Interviewer: The target is a RelE/StbE family addiction module toxin from Adlercreutzia.

Its sequence is: MADIDFSEAFVEGMLKVRLESKRNEIFEKIELLAFVPEMGSRILPESVVRRFGREVRKVVIDPFDIIYRYFPEEDLVFVEGLLYQREAQ

The starting nanobody is: EVQLVESGGGLVQPGRSLTLSCAASGFTFSNYLMGWYRQAPGKQRELVAAIVRRVTVYADSVKGRFTISRDNAKNSIYLQMNSLRPEDTALYYCARLGAVIGGDPPEVWGQGTQVTVSS

Computed backbone of the complex, before any changes:
């Protein structure tokens, strides 16, 4: 399974999630990405592309999008951000 | 039983330093989001610093003065507080906020350690 690492922006977003059950749900989805790094969508809003570039992927945990990047040579999932879906338009 | 125990608080003069420690029992830190929070009387509890894997984050009010660190061998996290100010006066809590791998554990909070910065 791939290694997992985080941006500061992602961790700051997680710390704003008040419900512990939702934080755990988000981390469980991220663990799944380590097994299936390419599962995320490459269909991205322009705001996401502008902030993170075109090579990121997203997965959904309502009401959030998890933005991440996969580095195949390092077998690394780098989690770039946690965005409210309304903010990712 | 999972427990977090803070220590290292005290009364210090402005401009001085303190190191807070948080020792864990019943789990290992390596895959957890851990944080230091503080609460002054009449205020809401606020984030001071957090650590997960190699990532550290800080509240704007403490950036450049405070450093969070982790020692996996001692199963502890630390908060190095430099250039202390009266507004840093608060009860400081250690918290476990989630697991990156291997479960859905409940949130755990320590009892807190008091830091008082006064002339």
């Amino acid at each position: 399974m791939a290694d997992i690492d985080f941006s500061e922006a992602f961790v700051e977003g997680m710390l704003k999630v008040r419900l512990e059950s939702k934080r755990n749900e988000i981390f469980e989805k991220i663990e799944l990405l380590a097994f299936v790094p390419e599962m995320g969508s490459r269909i991205l809003p322009e705001s996401v592309v502008r902030r993170f570039g075109r090579e990121v992927r997203k997965v959904v945990i309502d009401p959030f999008d998890i933005i991440y990047r996969y580095f195949p040579e390092e077998d690394l999932v780098f989690v770039e951000g946690l965005l409210y879906q309304r903010e990712a338009q | 039983e999972v427990q977090l125990v803070e220590s290292g608080g005290g009364l210090v003069q402005p401009g001085r330093s303190l190191t807070l420690s948080c020792a864990a029992s019943g789990f290992t830190f390596s895959n957890y989001l851990m944080g230091w929070y503080r609460q002054a009387p009449g205020k809401q509890r606020e984030l001071v610093a957090a650590i997960v894997r190699r990532v550290t984050v800080y509240a704007d009010s403490v950036k450049g003065r405070f450093t969070i660190s982790r020692d996996n061998a001692k199963n502890s996290i630390y908060l190095q507080m430099n250039s202390l100010r009266p507004e840093d006066t608060a009860l400081y809590y250690c918290a476990r906020l989630g697991a990156v791998i291997g479960g859905d554990p409940p949130e755990v909070w320590g009892q807190g350690t008091q830091v008082t910065v006064s002339s």

Designer: All structures and binding changes here are computed predictions, not measurements.

Interviewer: What does L33A/V100I do to the nanobody?

Designer: It is predicted to be very harmful. The binder's Leu33, in CDR1, rests against target Leu15 and Phe27, and its Val100, in CDR3, against target Phe6 and Phe27. The variant cannot be placed reliably. Alanine may leave a gap or isoleucine may crowd the rings, but their effects cannot be separated.

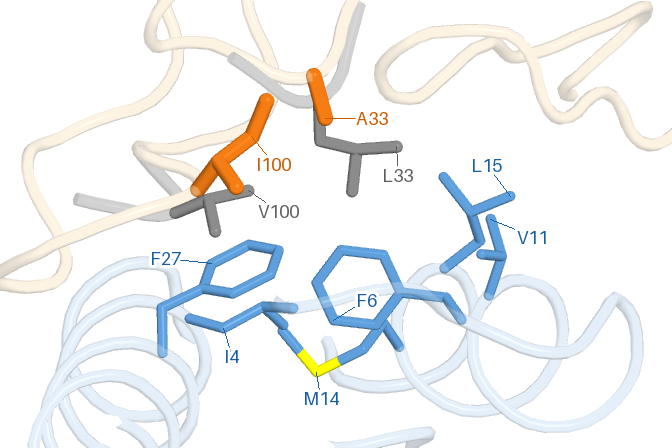
L33A/V100I laid onto the earlier pose near target Phe6, Leu15 and Phe27, with old side chains gray, new ones orange and target residues blue. Only one of the repeated predictions is pictured each time, with dashes for its possible hydrogen bonds; a bond that most other predictions lack is treated as absent in the text.

Interviewer: What about V52R/L97Q?

Designer: This pair is also predicted to be very harmful, leaving no dependable pose. The binder's Val52, in CDR2, sits against target Phe6 and Val11, a greasy spot that probably suits a long, charged arginine poorly. Binder Leu97 makes a backbone hydrogen bond to target Arg23, which glutamine could in principle keep.

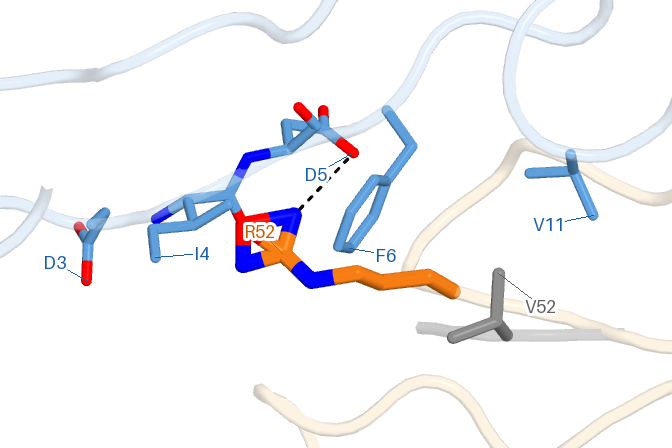
V52R beside target Phe6 and Val11.

Interviewer: And V55T?

Designer: It is predicted to be very helpful, and this variant becomes the working design. Valine at this CDR2 position touches target Phe6, Glu8 and Val11. Threonine, similar in shape, still meets Glu8 and Val11 and adds a hydrogen bond to the Phe6 backbone, which plausibly explains the gain. Elsewhere, binder Val100 reaches target Ile4, while binder Arg53 and Asp104 lose hydrogen bonds.

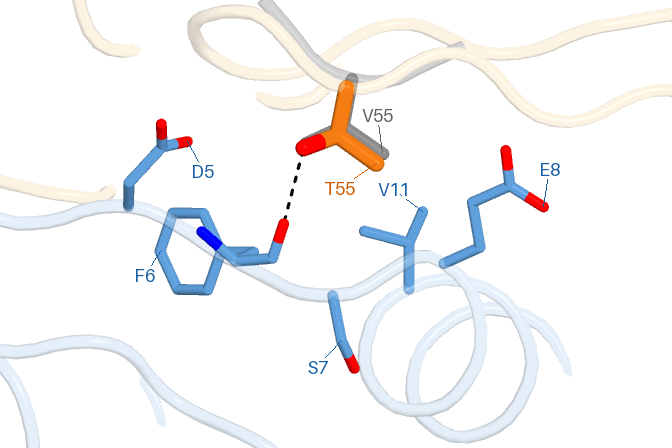
V55T beside target Phe6, Glu8 and Val11.

Interviewer: How does T55P compare with that?

Designer: Proline is predicted to be severely harmful, and the binder's placement becomes uncertain. It has no hydroxyl to offer the target's Phe6 backbone, and its ring may distort the loop.

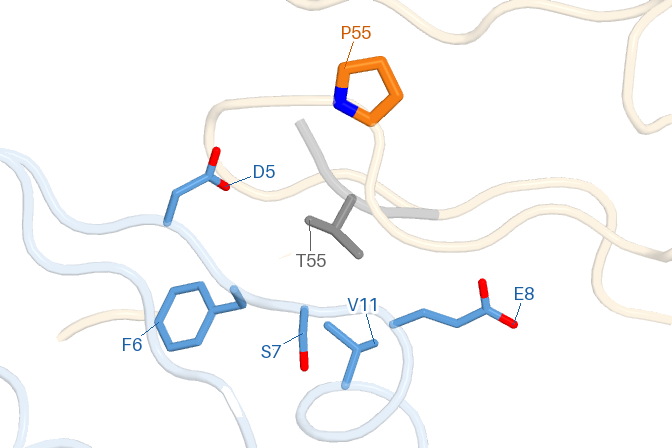
T55P near target Phe6, Glu8 and Val11.

Interviewer: What happens with V100T/E107A?

Designer: Together they are predicted to be very harmful. In CDR3, Thr100 keeps contact with target Phe27 but lets go of Ile4 and Phe6. Binder Ala107 retains the backbone hydrogen bond to target Glu20 but loses glutamate's salt bridge to target Arg23. Either loss could matter.

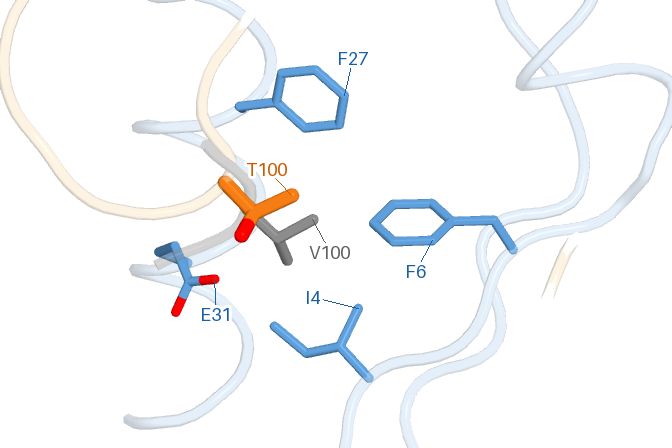
V100T among target Ile4, Phe6 and Phe27.

Interviewer: And E107Y by itself?

Designer: The prediction is again strongly harmful. Tyrosine keeps the backbone bond and packing with target Glu20 and removes a like-charge pairing there, but gives up the salt bridge to target Arg23. That suggests the bridge outweighs the repulsion, although binder Leu33 and Val100 also lose some packing.

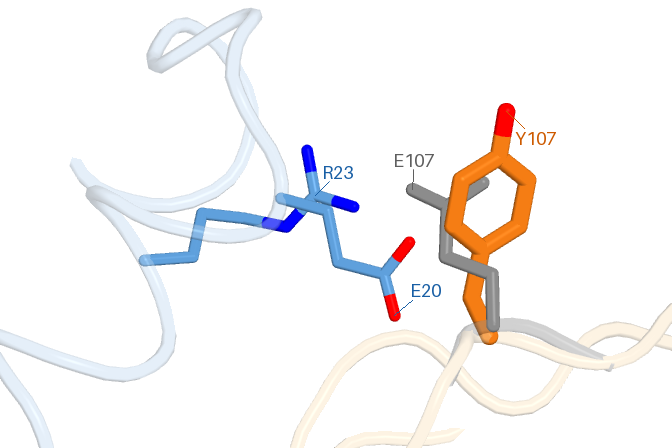
E107Y with target Glu20 and Arg23.

Interviewer: What does D104E do?

Designer: It is predicted to be harmless but no better, so the working design stays. The binder's Asp104 lies against target Asn24 and the like-charged Glu28, whereas glutamate makes no lasting contact. Lost packing and relieved repulsion may cancel out.

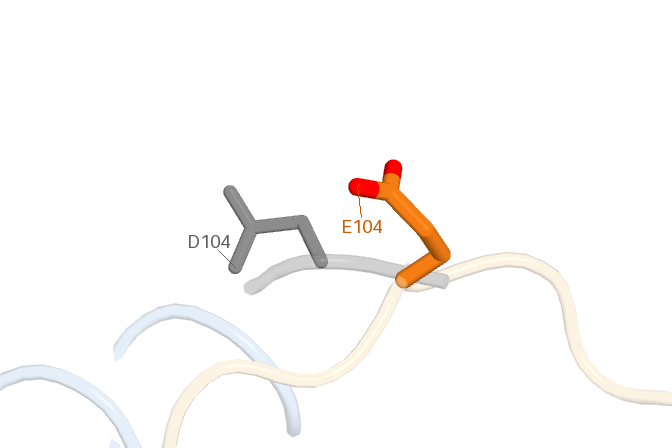
D104E, with the old binder laid onto the new pose and no target residue close enough to draw.

Interviewer: How about V57E/V100G?

Designer: That is predicted to be highly harmful, with no trustworthy pose. The binder's Val57 lies against target Glu8, Val11 and Glu12, so glutamate would bring negative charge to an already acidic patch. Glycine removes the side chain that meets target Ile4, Phe6 and Phe27. Both may contribute.

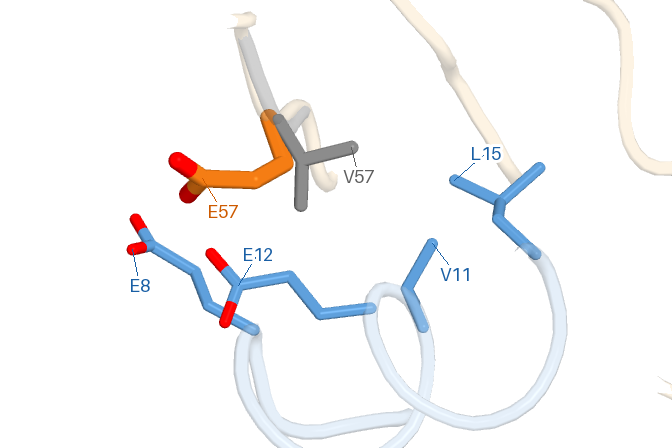
V57E laid onto the earlier pose near target Glu8, Val11 and Glu12.

Interviewer: What comes of T55Q?

Designer: Glutamine is predicted to be very harmful, and the complex is no longer well defined. It can form hydrogen bonds, but is probably too long to reproduce threonine's bond to the target's Phe6 backbone.

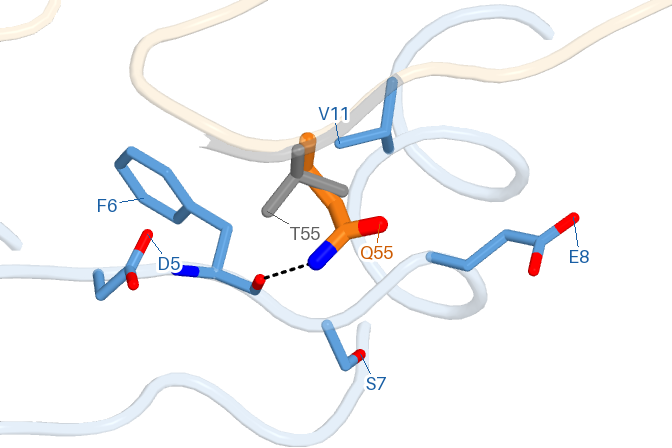
T55Q near target Phe6, Ser7 and Glu8.

Interviewer: And I101R/G102R, in CDR3?

Designer: The two arginines are predicted to be very harmful. Binder Ile101 touches target Met1, Ile4 and Glu31, and binder Gly102 makes a backbone hydrogen bond to that glutamate. Despite the acidic neighborhood, no reliable pose emerges, perhaps because the loop cannot take the bulk or needs glycine's flexibility.

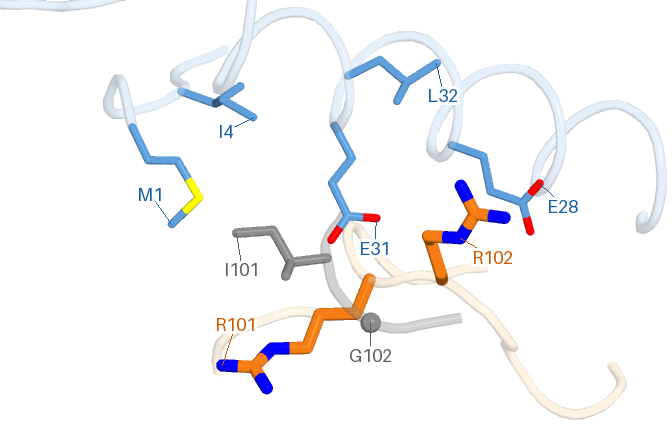
I101R/G102R near target Met1, Ile4, Glu28 and Glu31.

Interviewer: How does T55M fare?

Designer: It is predicted to be strongly harmful. Methionine still lies against target Glu8 and Val11 and also reaches Ser7, but the hydrogen bond to the target's Phe6 backbone is gone. The added packing apparently does not replace it.

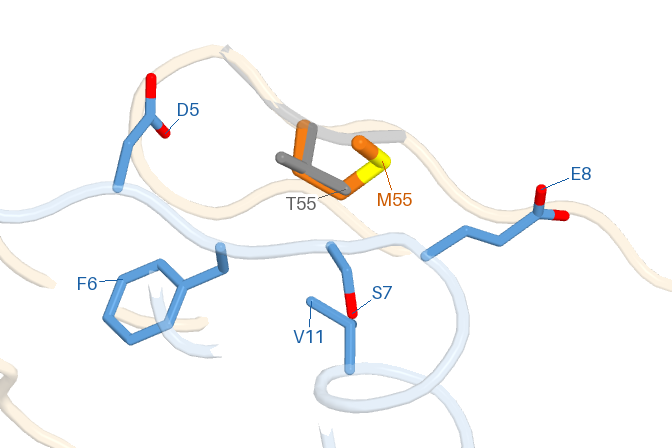
T55M beside target Ser7, Glu8 and Val11.

Interviewer: What about V52Y/A99L?

Designer: This variant is predicted to be very harmful and cannot be positioned with confidence. Binder Val52 fits against target Phe6 and Val11, while binder Ala99 only grazes target Phe27. Both mutations add bulk, so crowding is a reasonable guess.

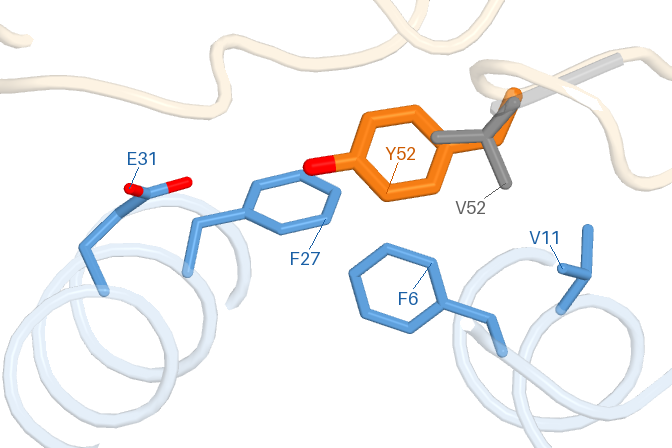
V52Y near target Phe6, Val11 and Phe27.

Interviewer: And L33P/P106R?

Designer: A very harmful effect is predicted, with no settled pose. Proline would remove leucine's reach toward target Leu15 and Phe27 and could disturb the binder's backbone. Binder Pro106 only brushes target Glu20, but arginine there may share the blame.

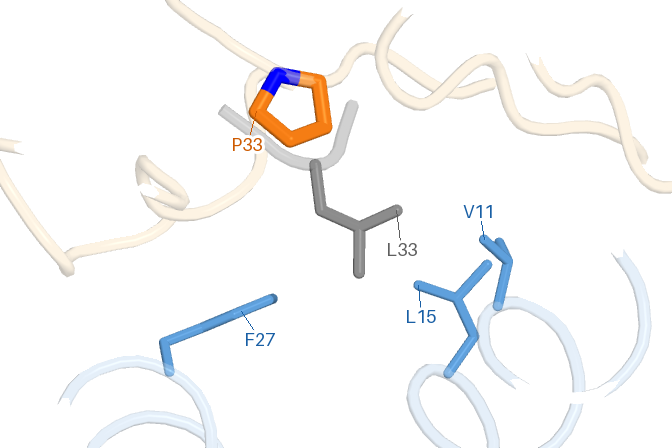
L33P near target Val11, Leu15 and Phe27.

Interviewer: What does P105E do?

Designer: It is predicted to be helpful and joins the working design. Proline and glutamate at this CDR3 position both just skim target Glu20 and Asn24, so local contacts do not explain the gain. Elsewhere, binder Arg53 regains a hydrogen bond to the target's Ile4 backbone and loses its salt bridge to target Asp3, while binder Asp104 stops packing against target Asn24.

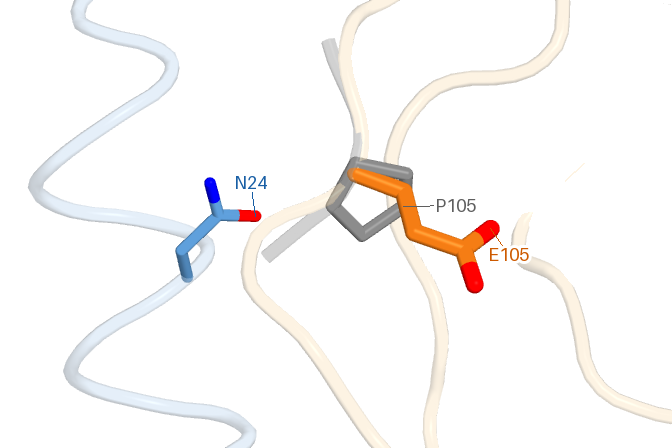
P105E beside target Asn24.

Interviewer: How does L33D/L97E compare?

Designer: It is predicted to be severely harmful, and the binding arrangement becomes unclear. Aspartate puts a charge where leucine meets target Leu15 and Phe27, which is probably costly. Glutamate replaces the leucine whose backbone bonds to target Arg23, and its own effect is unknown.

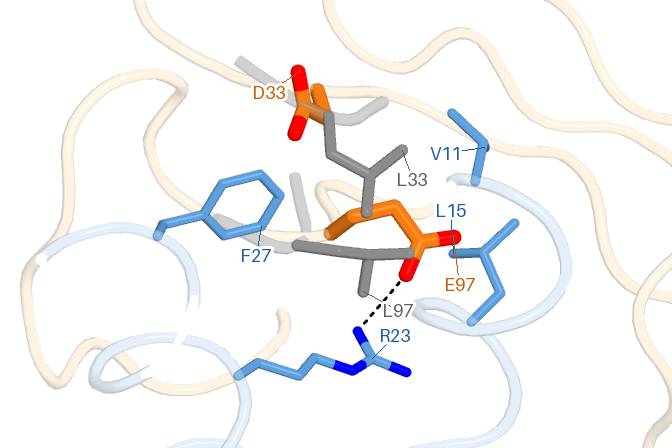
L33D/L97E near target Leu15, Arg23 and Phe27.

Interviewer: What about V52S?

Designer: Serine is predicted to be very harmful, leaving no credible pose. Small and polar, it likely cannot cover target Phe6 and Val11 as valine does. This single mutation shows that binder position 52 matters to the prediction in its own right.

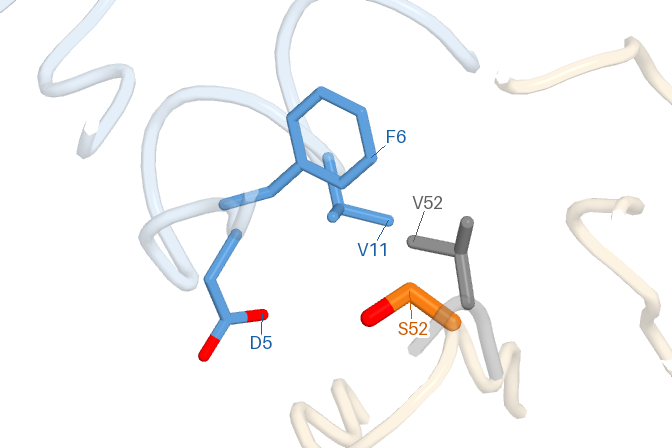
V52S near target Asp5, Phe6 and Val11.

Interviewer: And T55L?

Designer: Leucine is predicted to be highly harmful, with the binder's position left in doubt. Its side chain cannot hydrogen bond to the target's Phe6 backbone and may be too large beside target Glu8 and Val11.

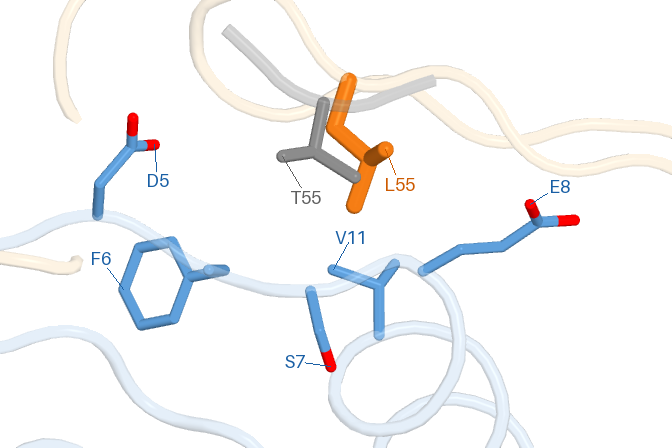
T55L near target Phe6, Glu8 and Val11.

Interviewer: What happens with F29V/P106N?

Designer: The pair is predicted to be helpful, and both mutations enter the working design. Binder position 29, in CDR1, has no consistent target contact before or after, and position 106 still only grazes target Glu20. Binder Arg53 recovers its salt bridge to target Asp3, while binder Ile101 loses touch with target Glu31. The effect may be indirect, and neither mutation can be credited alone.

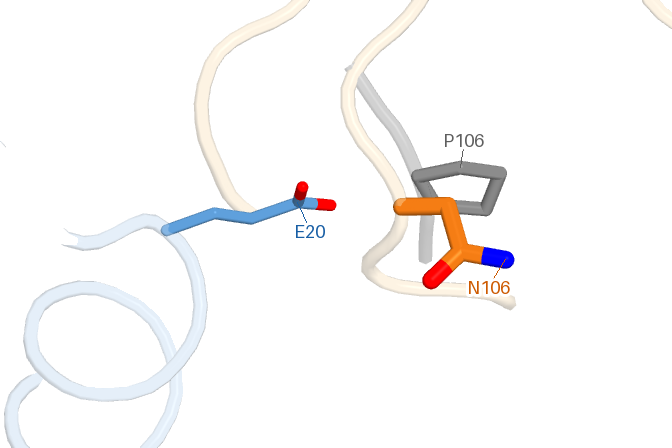
P106N beside target Glu20.

Interviewer: And V100G/E107W?

Designer: That combination is predicted to be very harmful. Glycine gives up valine's contacts with target Phe6 and Phe27. Tryptophan keeps the backbone bond to target Glu20 and leans against target Arg23, but cannot form glutamate's salt bridge. Both losses are plausible causes.

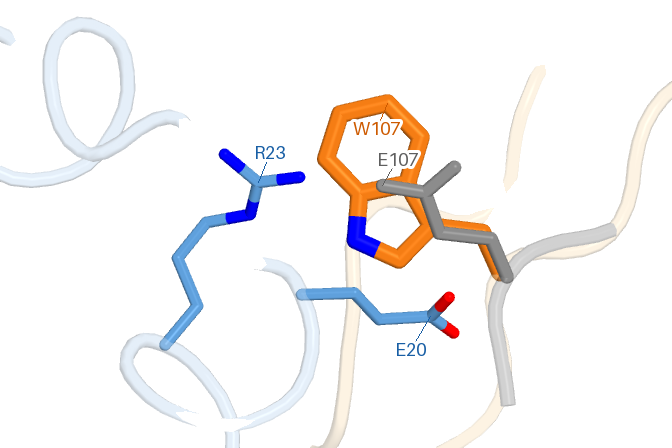
E107W with target Glu20 and Arg23.

Interviewer: Which design comes out best overall?

Designer: The one carrying F29V/V55T/P105E/P106N. Its predicted binding is far better than the starting nanobody's, and its interface is modelled with confidence.

Its sequence is: EVQLVESGGGLVQPGRSLTLSCAASGFTVSNYLMGWYRQAPGKQRELVAAIVRRTTVYADSVKGRFTISRDNAKNSIYLQMNSLRPEDTALYYCARLGAVIGGDENEVWGQGTQVTVSS

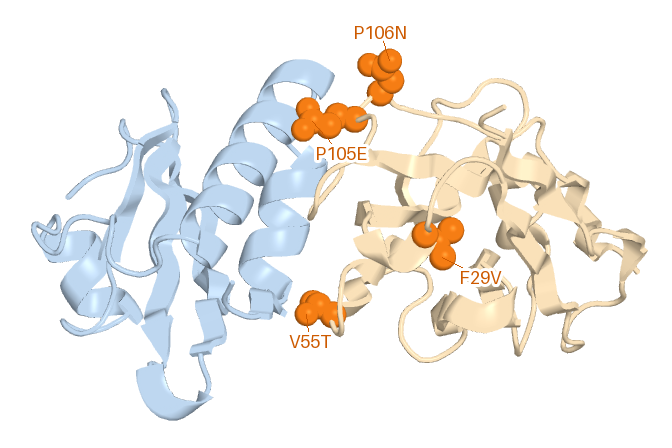
The whole final complex, with the target pale blue, the binder pale orange and the side chains of F29V/V55T/P105E/P106N as orange spheres.

Interviewer: So what does this target want from a binder?

Designer: The predictions favor nonpolar side chains of moderate size over target Phe6, Val11, Leu15 and Phe27. The binder supplies Leu33, Val52, Val57 and Val100, supported by Leu47 and Ala50, though of these only Val52 is varied alone. At binder position 55 they favor threonine, compact and able to hydrogen bond to the target's Phe6 backbone, over valine, proline, glutamine, methionine or leucine.

Around that core, the modelled interface pairs opposite charges. Binder Glu107 bridges to target Arg23, while binder Arg53 and Arg54, which no variant changes, engage the target's acidic Asp3 and Asp5. The predictions also favor binder Glu105, and Val29 together with Asn106, for reasons the contacts leave unclear. They argue against putting charge into the nonpolar core, markedly shrinking or enlarging its side chains, placing arginines at both binder positions 101 and 102, or giving up the salt bridge at binder position 107.